A nanobody against a Nostoc DUF2190 family protein

The starting design is a 126-residue nanobody (VHH) that sits against the β-strands of its target, a DUF2190 family protein from Nostoc, or possibly one domain of it. None of these binders has been made or tested, and all structures and effects on binding are computed. Numbering is sequential along each chain and follows no antibody scheme.

Target: MAISYQAQSTVAGVQRAPGYLTVTTAGSIAAGAKSVFIYNAGTKNGIVLGANIVPGQGLSWETTGNDTIGAIAYDPTKDAAATATGTTFWISSLS

Starting design: QVQLQESGGGLVAAGGSLRLSCAASGNISSIRLTGWYRQAPGKERELVASILRNGLPLYADSVKGRFTISRDNAKNTVYLAMASLKPEDTAVYYCAAWRGYLGGISLVILSEPDYWGQGTQVTVSS

Backbone model:
Amino acid sequence: MAISYQAQSTVAGVQRAPGYLTVTTAGSIAAGAKSVFIYNAGTKNGIVLGANIVPGQGLSWETTGNDTIGAIAYDPTKDAAATATGTTFWISSLS
Amino acid sequence: QVQLQESGGGLVAAGGSLRLSCAASGNISSIRLTGWYRQAPGKERELVASILRNGLPLYADSVKGRFTISRDNAKNTVYLAMASLKPEDTAVYYCAAWRGYLGGISLVILSEPDYWGQGTQVTVSS
């Protein structure tokens, strides 16, 4: 089961906390994050933005100023050739 | 050329705490990601935690809630605070760093680190 922690927007001046997920099913990180970190913690390939992410590989994005990151699709259940795999991604994000 | 110097390892009883330090020196402006790996005897080296220059951390599931990674940009040092230590945390802990570029949107590909420290032993007695 994936564990999700989401930063909440409250009154003005409250800073957002990082979100953390461990995922084994396909999904997407919504557009608008300031930073994202995706790591393949399993033993098989998975997909991020249509590209293979091999075991022990990851991707991280940072932004500055008013820039934000677009939506990031991920799928730990298959590789880029659509072969079923089954890996685990660790995800951190900051909105 | 970048040098990474670890410190803070040692022997500690189960349930105890340690803080590891990784001081970076040299041509460090291009380093965007710093992290910790560990290797226990007979096991493969595994990622424990990492932190982007902007402070976003990533933790292995096995250490979430017990370990905290942080950075002091003025000292070019990354810390790993380890609490509630268990015998299975016994390992050599290695600092690692990856280069990237500062810009509007920066991408770092986590594969082979660009730099490694020499390692520091952490031993947790039962």
């Amino acid at each position: 089961m994936a564990i999700s922690y989401q930063a909440q927007s409250t009154v003005a001046g409250v800073q957002r906390a990082p979100g953390y997920l461990t995922v084994t099913t396909a999904g997407s990180i919504a557009a608008g994050a300031k930073s994202v970190f995706i790591y393949n913690a399993g033993t098989k390939n998975g997909i991020v933005l249509g590209a293979n992410i091999v075991p022990g590989q990851g991707l991280s994005w940072e932004t500055t100023g008013n820039d934000t990151i677009g939506a990031i699709a991920y799928d730990p259940t298959k590789d880029a050739a659509a072969t079923a795999t089954g890996t685990t991604f660790w995800i951190s994000s900051l909105s | 050329q970048v040098q990474l110097q670890e410190s803070g390892g040692g022997l500690v009883a189960a349930g105890g705490s340690l803080r590891l330090s990784c001081a970076a020196s040299g041509n460090i402006s291009s380093i965007r990601l710093t992290g910790w790996y560990r290797q226990a005897p007979g096991k493969e080296r595994e990622l424990v935690a990492s932190i982007l220059r902007n402070g976003l951390p990533l933790y292995a599931d096995s250490v979430k809630g017990r370990f905290t990674i942080s950075r002091d940009n003025a000292k070019n040092t990354v810390y790993l605070a380890m609490a509630s230590l268990k015998p299975e945390d016994t390992a050599v802990y290695y600092c690692a760093a990856w280069r990237g570029y500062l810009g509007g949107i920066s991408l770092v590909i986590l594969s082979e680190p660009d730099y490694w420290g020499q390692g520091t032993q952490v031993t947790v007695s039962s």

The binder's CDR2 and nearby framework lie across the strands, reaching target P18, Y20, F37, Y39 and W90. CDR3 runs alongside target G58 to T64, pairing with it through backbone hydrogen bonds. From CDR1, R32 forms a salt bridge with target E62. All substitutions are in the binder, and the starting design is the first running best.

Design 1. L33P and G104F change a CDR1 leucine that rests on target F37 and a CDR3 glycine whose backbone hydrogen-bonds to that of target T64. Predicted binding is far worse than that of the running best. The model cannot place the binder reliably. Proline may distort CDR1, or the ring may fit poorly in CDR3, but the two effects cannot be separated.

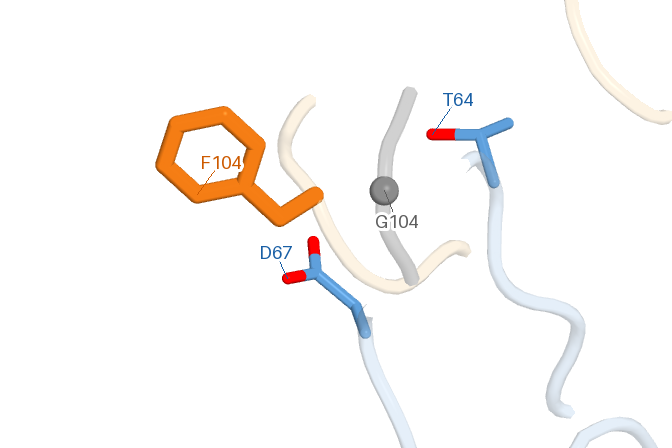
G104F near target T64 and D67, with the old side chain gray, the new one orange and target residues blue, as in all the close-ups. These views use one predicted model apiece and draw its polar contacts as dashes; a bond that most other predictions lack is treated as absent in the text.

Design 2. G103F and G104F replace adjacent CDR3 glycines, the first without a lasting target contact and the second bonded to target T64. The modelled interface is plausibly much less stable, and its arrangement is uncertain. Two large rings may restrict a loop that needs to bend. G104F is common to both designs so far, but is not tried alone.

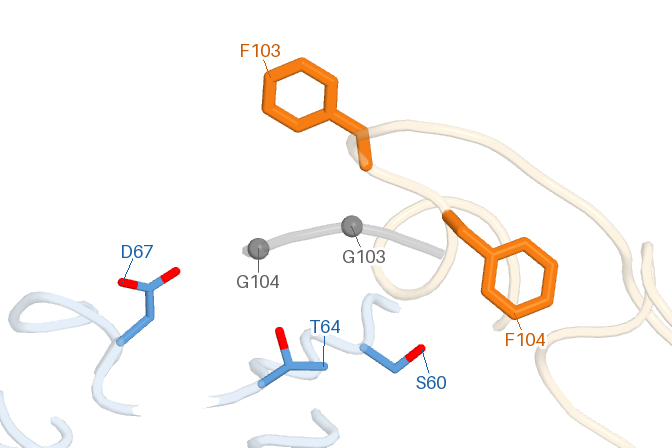
G103F and G104F laid onto the earlier design's pose, with target S60, T64 and D67.

Design 3. G104R changes only the glycine bonded to the backbone of target T64. It is predicted to be an improvement. Arginine keeps that bond and adds a salt bridge to target D67, so a flexible, positive side chain appears to suit this acidic spot. Binder L110 also gains target Y39, while it and L107 lose target L59. This design becomes the running best.

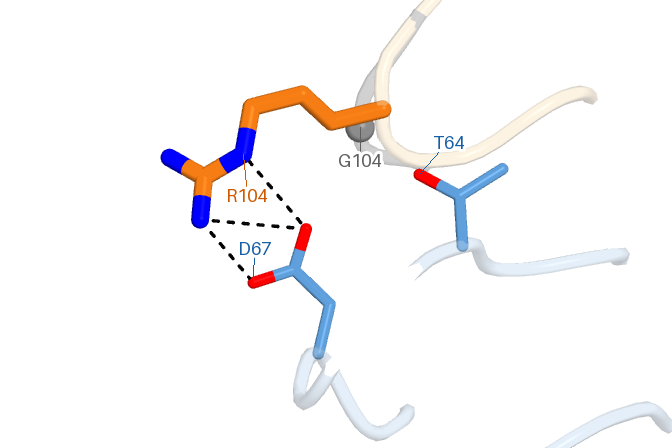
G104R with target T64 and D67.

Design 4. G55A and L110I alter a CDR2 glycine with no regular target contact and a CDR3 leucine that lies against target F37, Y39, Q57 and G58. Interaction with the target is expected to be disfavoured. No dependable binding position emerges. Alanine could strain the CDR2 turn, or isoleucine's branch near the backbone could spoil the fit at 110.

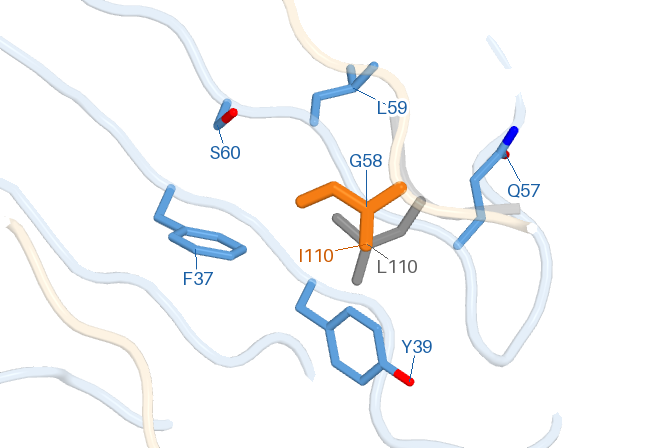
L110I among target F37, Y39, Q57, G58, L59 and S60.

Design 5. P57G removes a CDR2 proline that nestles against target P18 and Y20 and hydrogen-bonds through its backbone to target S92. The substitution is classed as strongly affinity-reducing in the prediction, which leaves the binder's placement unresolved. Proline probably supplies both a compact nonpolar surface and a rigid backbone, and glycine offers neither.

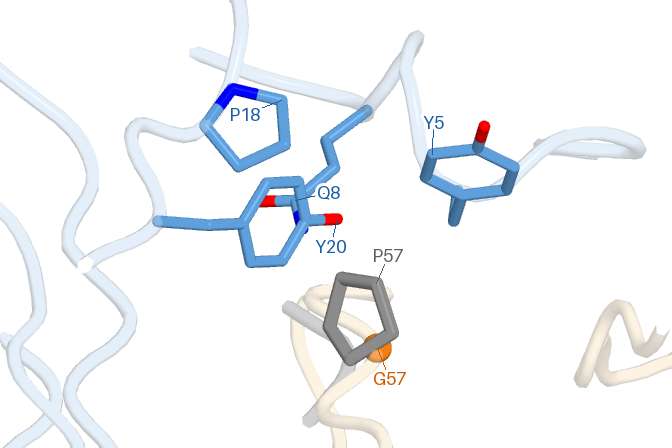
P57G overlaid on the earlier design's pose, near target Y5, Q8, P18 and Y20.

Design 6. L56F replaces the CDR2 leucine seated among target P18, S35, V36, S92 and S93. The variant is predicted to bind far worse, with no trustworthy model of the complex. Phenylalanine is hydrophobic too, so the likely problem is fitting a broad, flat ring into this space.

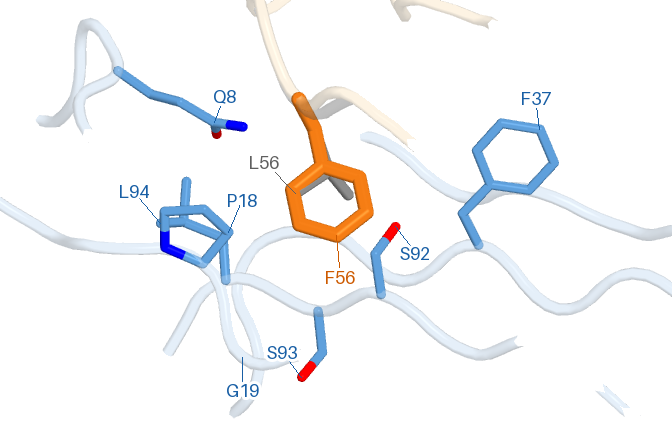
L56F overlaid on the earlier design's pose, with target P18, F37, S92 and L94.

Design 7. L56T puts a smaller, polar residue in place of the same leucine, between target P18, S35 and S92. Computed binding is far worse than that of the running best, and the pose is again uncertain. Threonine probably cannot fill the space. With design 6, this suggests that the site selects for leucine's size and shape.

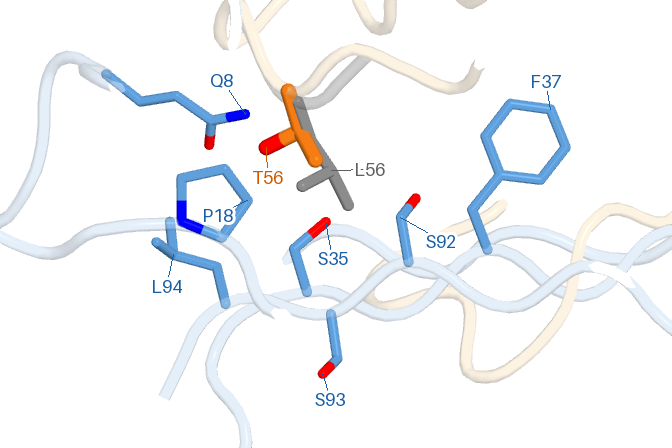
L56T laid onto the earlier design's pose, with target P18, S35, F37 and S92.

Design 8. G55R and L56F change the glycine that has no lasting contact and the leucine beside target P18 and S92. The predicted interface is plausibly much less stable. The model does not settle on a docking position. L56F has this effect alone, so little can be learned about the arginine except that it brings no rescue.

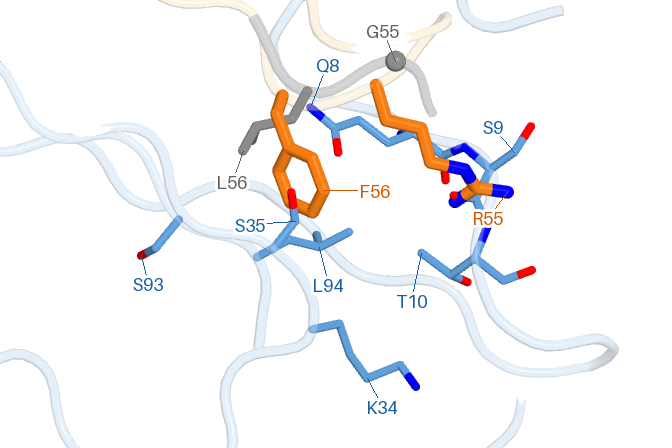
G55R and L56F laid onto the earlier design's pose, near target K34, S35, S93 and L94.

Design 9. P57R and L110F replace the proline against target P18 and Y20 and the leucine against target F37 and Y39. The pair is likely a large setback in predicted binding, and no reliable pose results. Losing the proline could be enough, as design 5 suggests, which leaves the effect of L110F open.

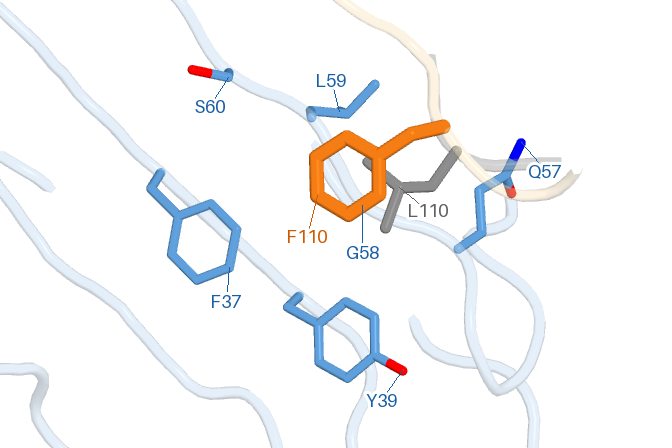
L110F with target F37, Y39, Q57, G58, L59 and S60.

Design 10. L52F and L56Y change two CDR2 leucines, one touching target S60 and E62 and the other seated by target P18, S35 and S92. Interaction is predicted to be strongly disfavoured, and how the chains would meet is unclear. Two rings may crowd CDR2, in keeping with L56F, though neither can be blamed individually here.

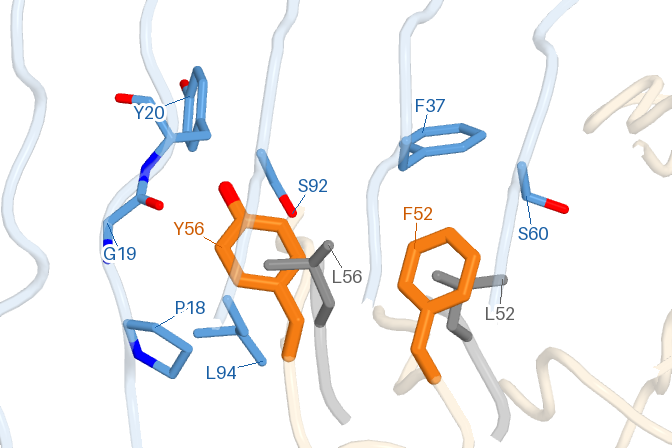
L52F and L56Y near target P18, Y20, F37, S60 and S92.

Design 11. L52N and L110F replace the leucine against target S60 and E62 and the leucine against target F37, Y39, Q57 and G58. The prediction classes the pair as strongly affinity-enhancing. N52 hydrogen-bonds to target S35 and S60 and touches target F37 and E62. F110 keeps the backbone bond to target G58 and lies against target F37, Y39 and L59. Nearby, binder N54 trades a hydrogen bond to target E62 for one to the backbone of target T63. An amide plausibly suits the two serine hydroxyls, and a ring the aromatic patch, but their shares of the gain are unknown. Both are carried forward in the new running best.

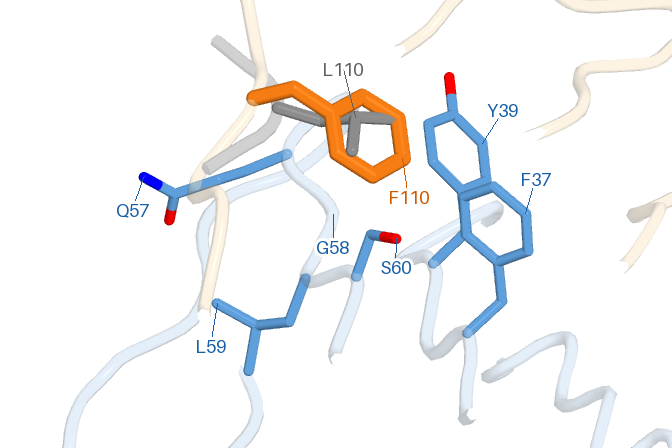
L110F beside target F37, Y39, Q57, G58, L59 and S60.

Design 12. L56A and I109L alter the CDR2 leucine, which now also reaches target F37, and a CDR3 isoleucine touching target Q57 and L59. This variant is modelled to bind far worse. L109 keeps the same partners, whereas A56 loses all of the leucine's and touches only target L94. The vacated space at 56 is the likelier cause, though it is not isolated.

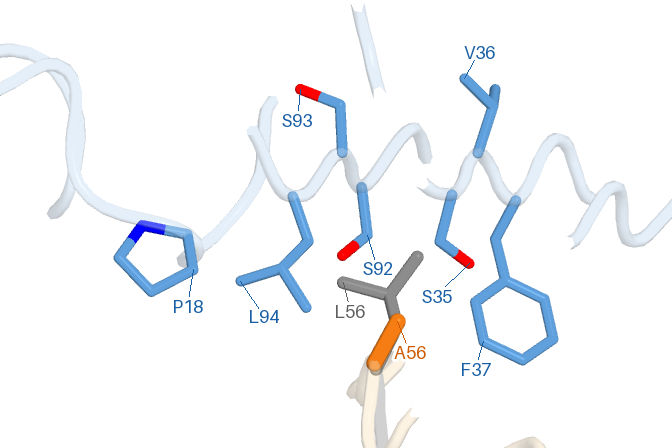
L56A with target P18, S35, V36, F37, S92, S93 and L94.

Design 13. R32N and N52F replace the arginine salt-bridged to target E62 and the asparagine bonded to target S35 and S60. Binding is expected to be far worse than that of the running best. The complex cannot be modelled with confidence. Asparagine has no charge to offer the glutamate and phenylalanine cannot bond to the serines, so either loss could be responsible.

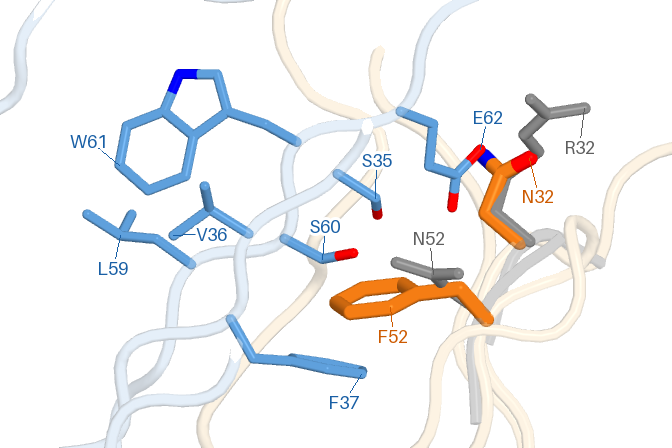
R32N and N52F overlaid on the earlier design's pose, with target S35, F37, S60 and E62.

Design 14. Y59W and I105N change a CDR2 tyrosine resting on target Y20 and a CDR3 isoleucine touching target T63 and D67. The computed interface is plausibly less stable. W59 reaches target Y5 and adds a backbone hydrogen bond with target Y20, and N105 hydrogen-bonds to target D67. However, binder R104 loses its backbone bond to target T64 and its packing against target D67. The new contacts may come at the cost of the neighbouring fit.

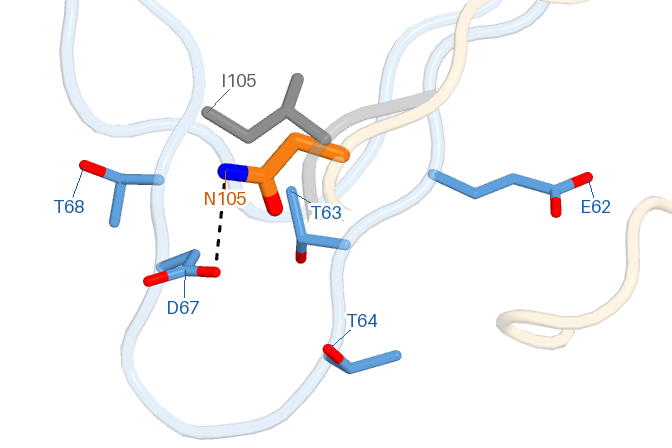
I105N near target E62, T63, T64, D67 and T68.

Design 15. L56Y, on its own, replaces the leucine enclosed by target P18, S35, V36, F37, S92 and S93. It is likely a setback for predicted binding. Tyrosine touches only target S35 and L94, and binder N52 loses its hydrogen bond to target S60. The ring seems unable to take leucine's seat and appears to disturb the rest of CDR2.

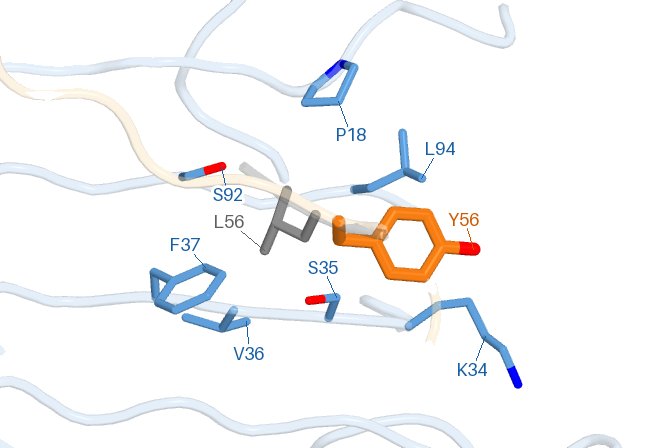
L56Y with target P18, S35, V36, F37, S92 and L94.

Design 16. L58V and S111D change a CDR2 leucine lying on target F37, Y39, W90 and I91 and a CDR3 serine touching target Q57. Interaction is computed to be strongly disfavoured, with no well-defined pose. Valine may be too short for this hydrophobic patch, or aspartate may put a charge where it is poorly accommodated.

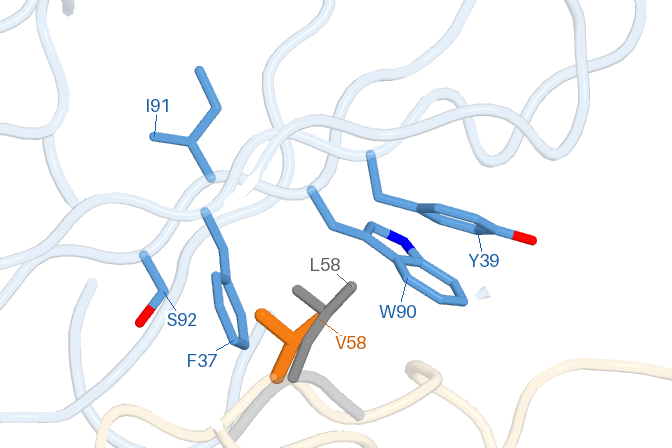
L58V with target F37, Y39, W90, I91 and S92.

Design 17. N52I changes only the asparagine that hydrogen-bonds to target S35 and S60. Its predicted class is strongly affinity-reducing, and the binder's position becomes uncertain. Isoleucine cannot make those bonds, which supports a role for the amide. Shape may matter as well, since the earlier leucine allows a defined pose without them.

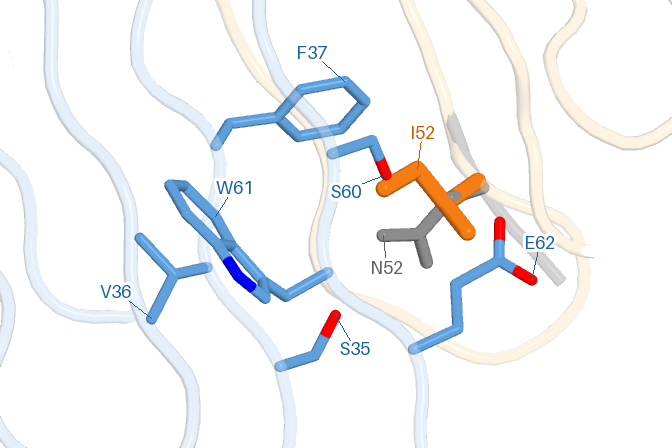
N52I laid onto the earlier design's pose, with target S35, F37, S60 and E62.

Design 18. V108M replaces a CDR3 valine whose contact is a backbone hydrogen bond with target S60. The variant is predicted to bind better. Methionine keeps that bond and gains no new partner, while binder R104 stops packing against target D67. The contacts do not explain the gain. This design becomes the running best.

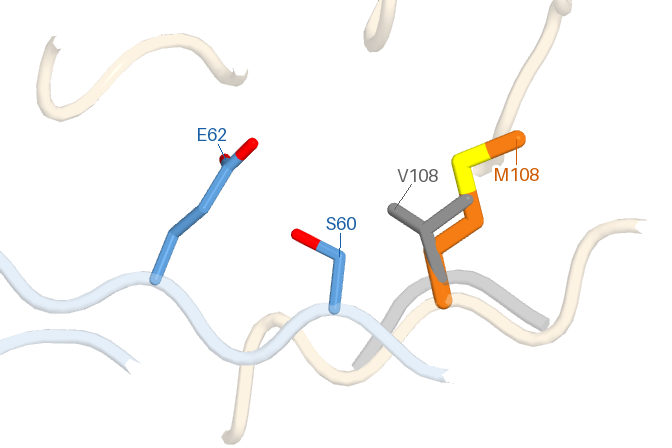
V108M with target S60 and E62.

Design 19. S50W replaces a CDR2 serine that only grazes target F37. Predicted binding is far worse than that of the running best. Tryptophan reaches target F37 and Y39, but binder F110 loses target Y39 and binder S111 loses target Q57. The large ring probably competes with CDR3 for the same surface.

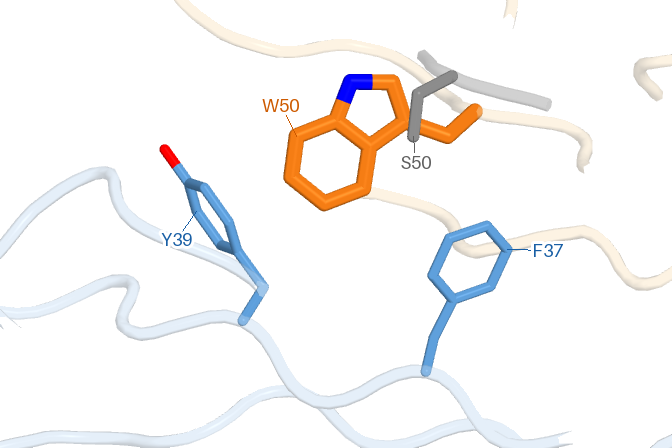
S50W with target F37 and Y39.

The best design overall is design 18, which carries L52N, G104R, V108M and L110F. It is predicted to bind far better than the starting design, and its interface is modelled with confidence.

Final design: QVQLQESGGGLVAAGGSLRLSCAASGNISSIRLTGWYRQAPGKERELVASINRNGLPLYADSVKGRFTISRDNAKNTVYLAMASLKPEDTAVYYCAAWRGYLGRISLMIFSEPDYWGQGTQVTVSS

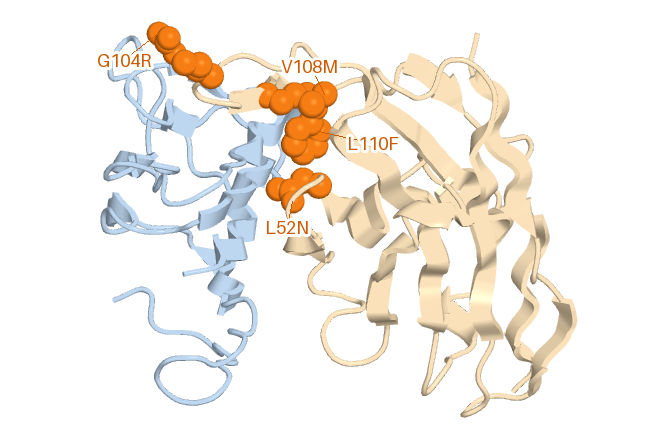
The whole final complex, with the target pale blue, the binder pale orange and the side chains that differ from the start as orange spheres.

The predictions favour a binder that covers the target's hydrophobic patches with closely fitted side chains. Binder L56 fills the site by target P18 and S92, P57 lies against target P18 and Y20, and L58 and F110 share target F37 and Y39. Every replacement tried at 56 or 57 fares worse, whether larger or smaller.

On the polar side, the models favour asparagine at binder 52 for target S35 and S60, and retain R32 opposite target E62. The evidence for N52 and F110 over the original leucines is joint. CDR3 keeps its backbone pairing with target G58, S60 and E62. Methionine is preferred to valine at binder 108 and arginine to glycine at 104, although R104 has no steady target contact in the final model.

The predictions argue against loosening CDR2 at 57, placing rings at 50 or 56, and exchanging the amide at 52 for a hydrophobic group. Added contacts tend to accompany weaker predicted binding when neighbouring residues lose theirs.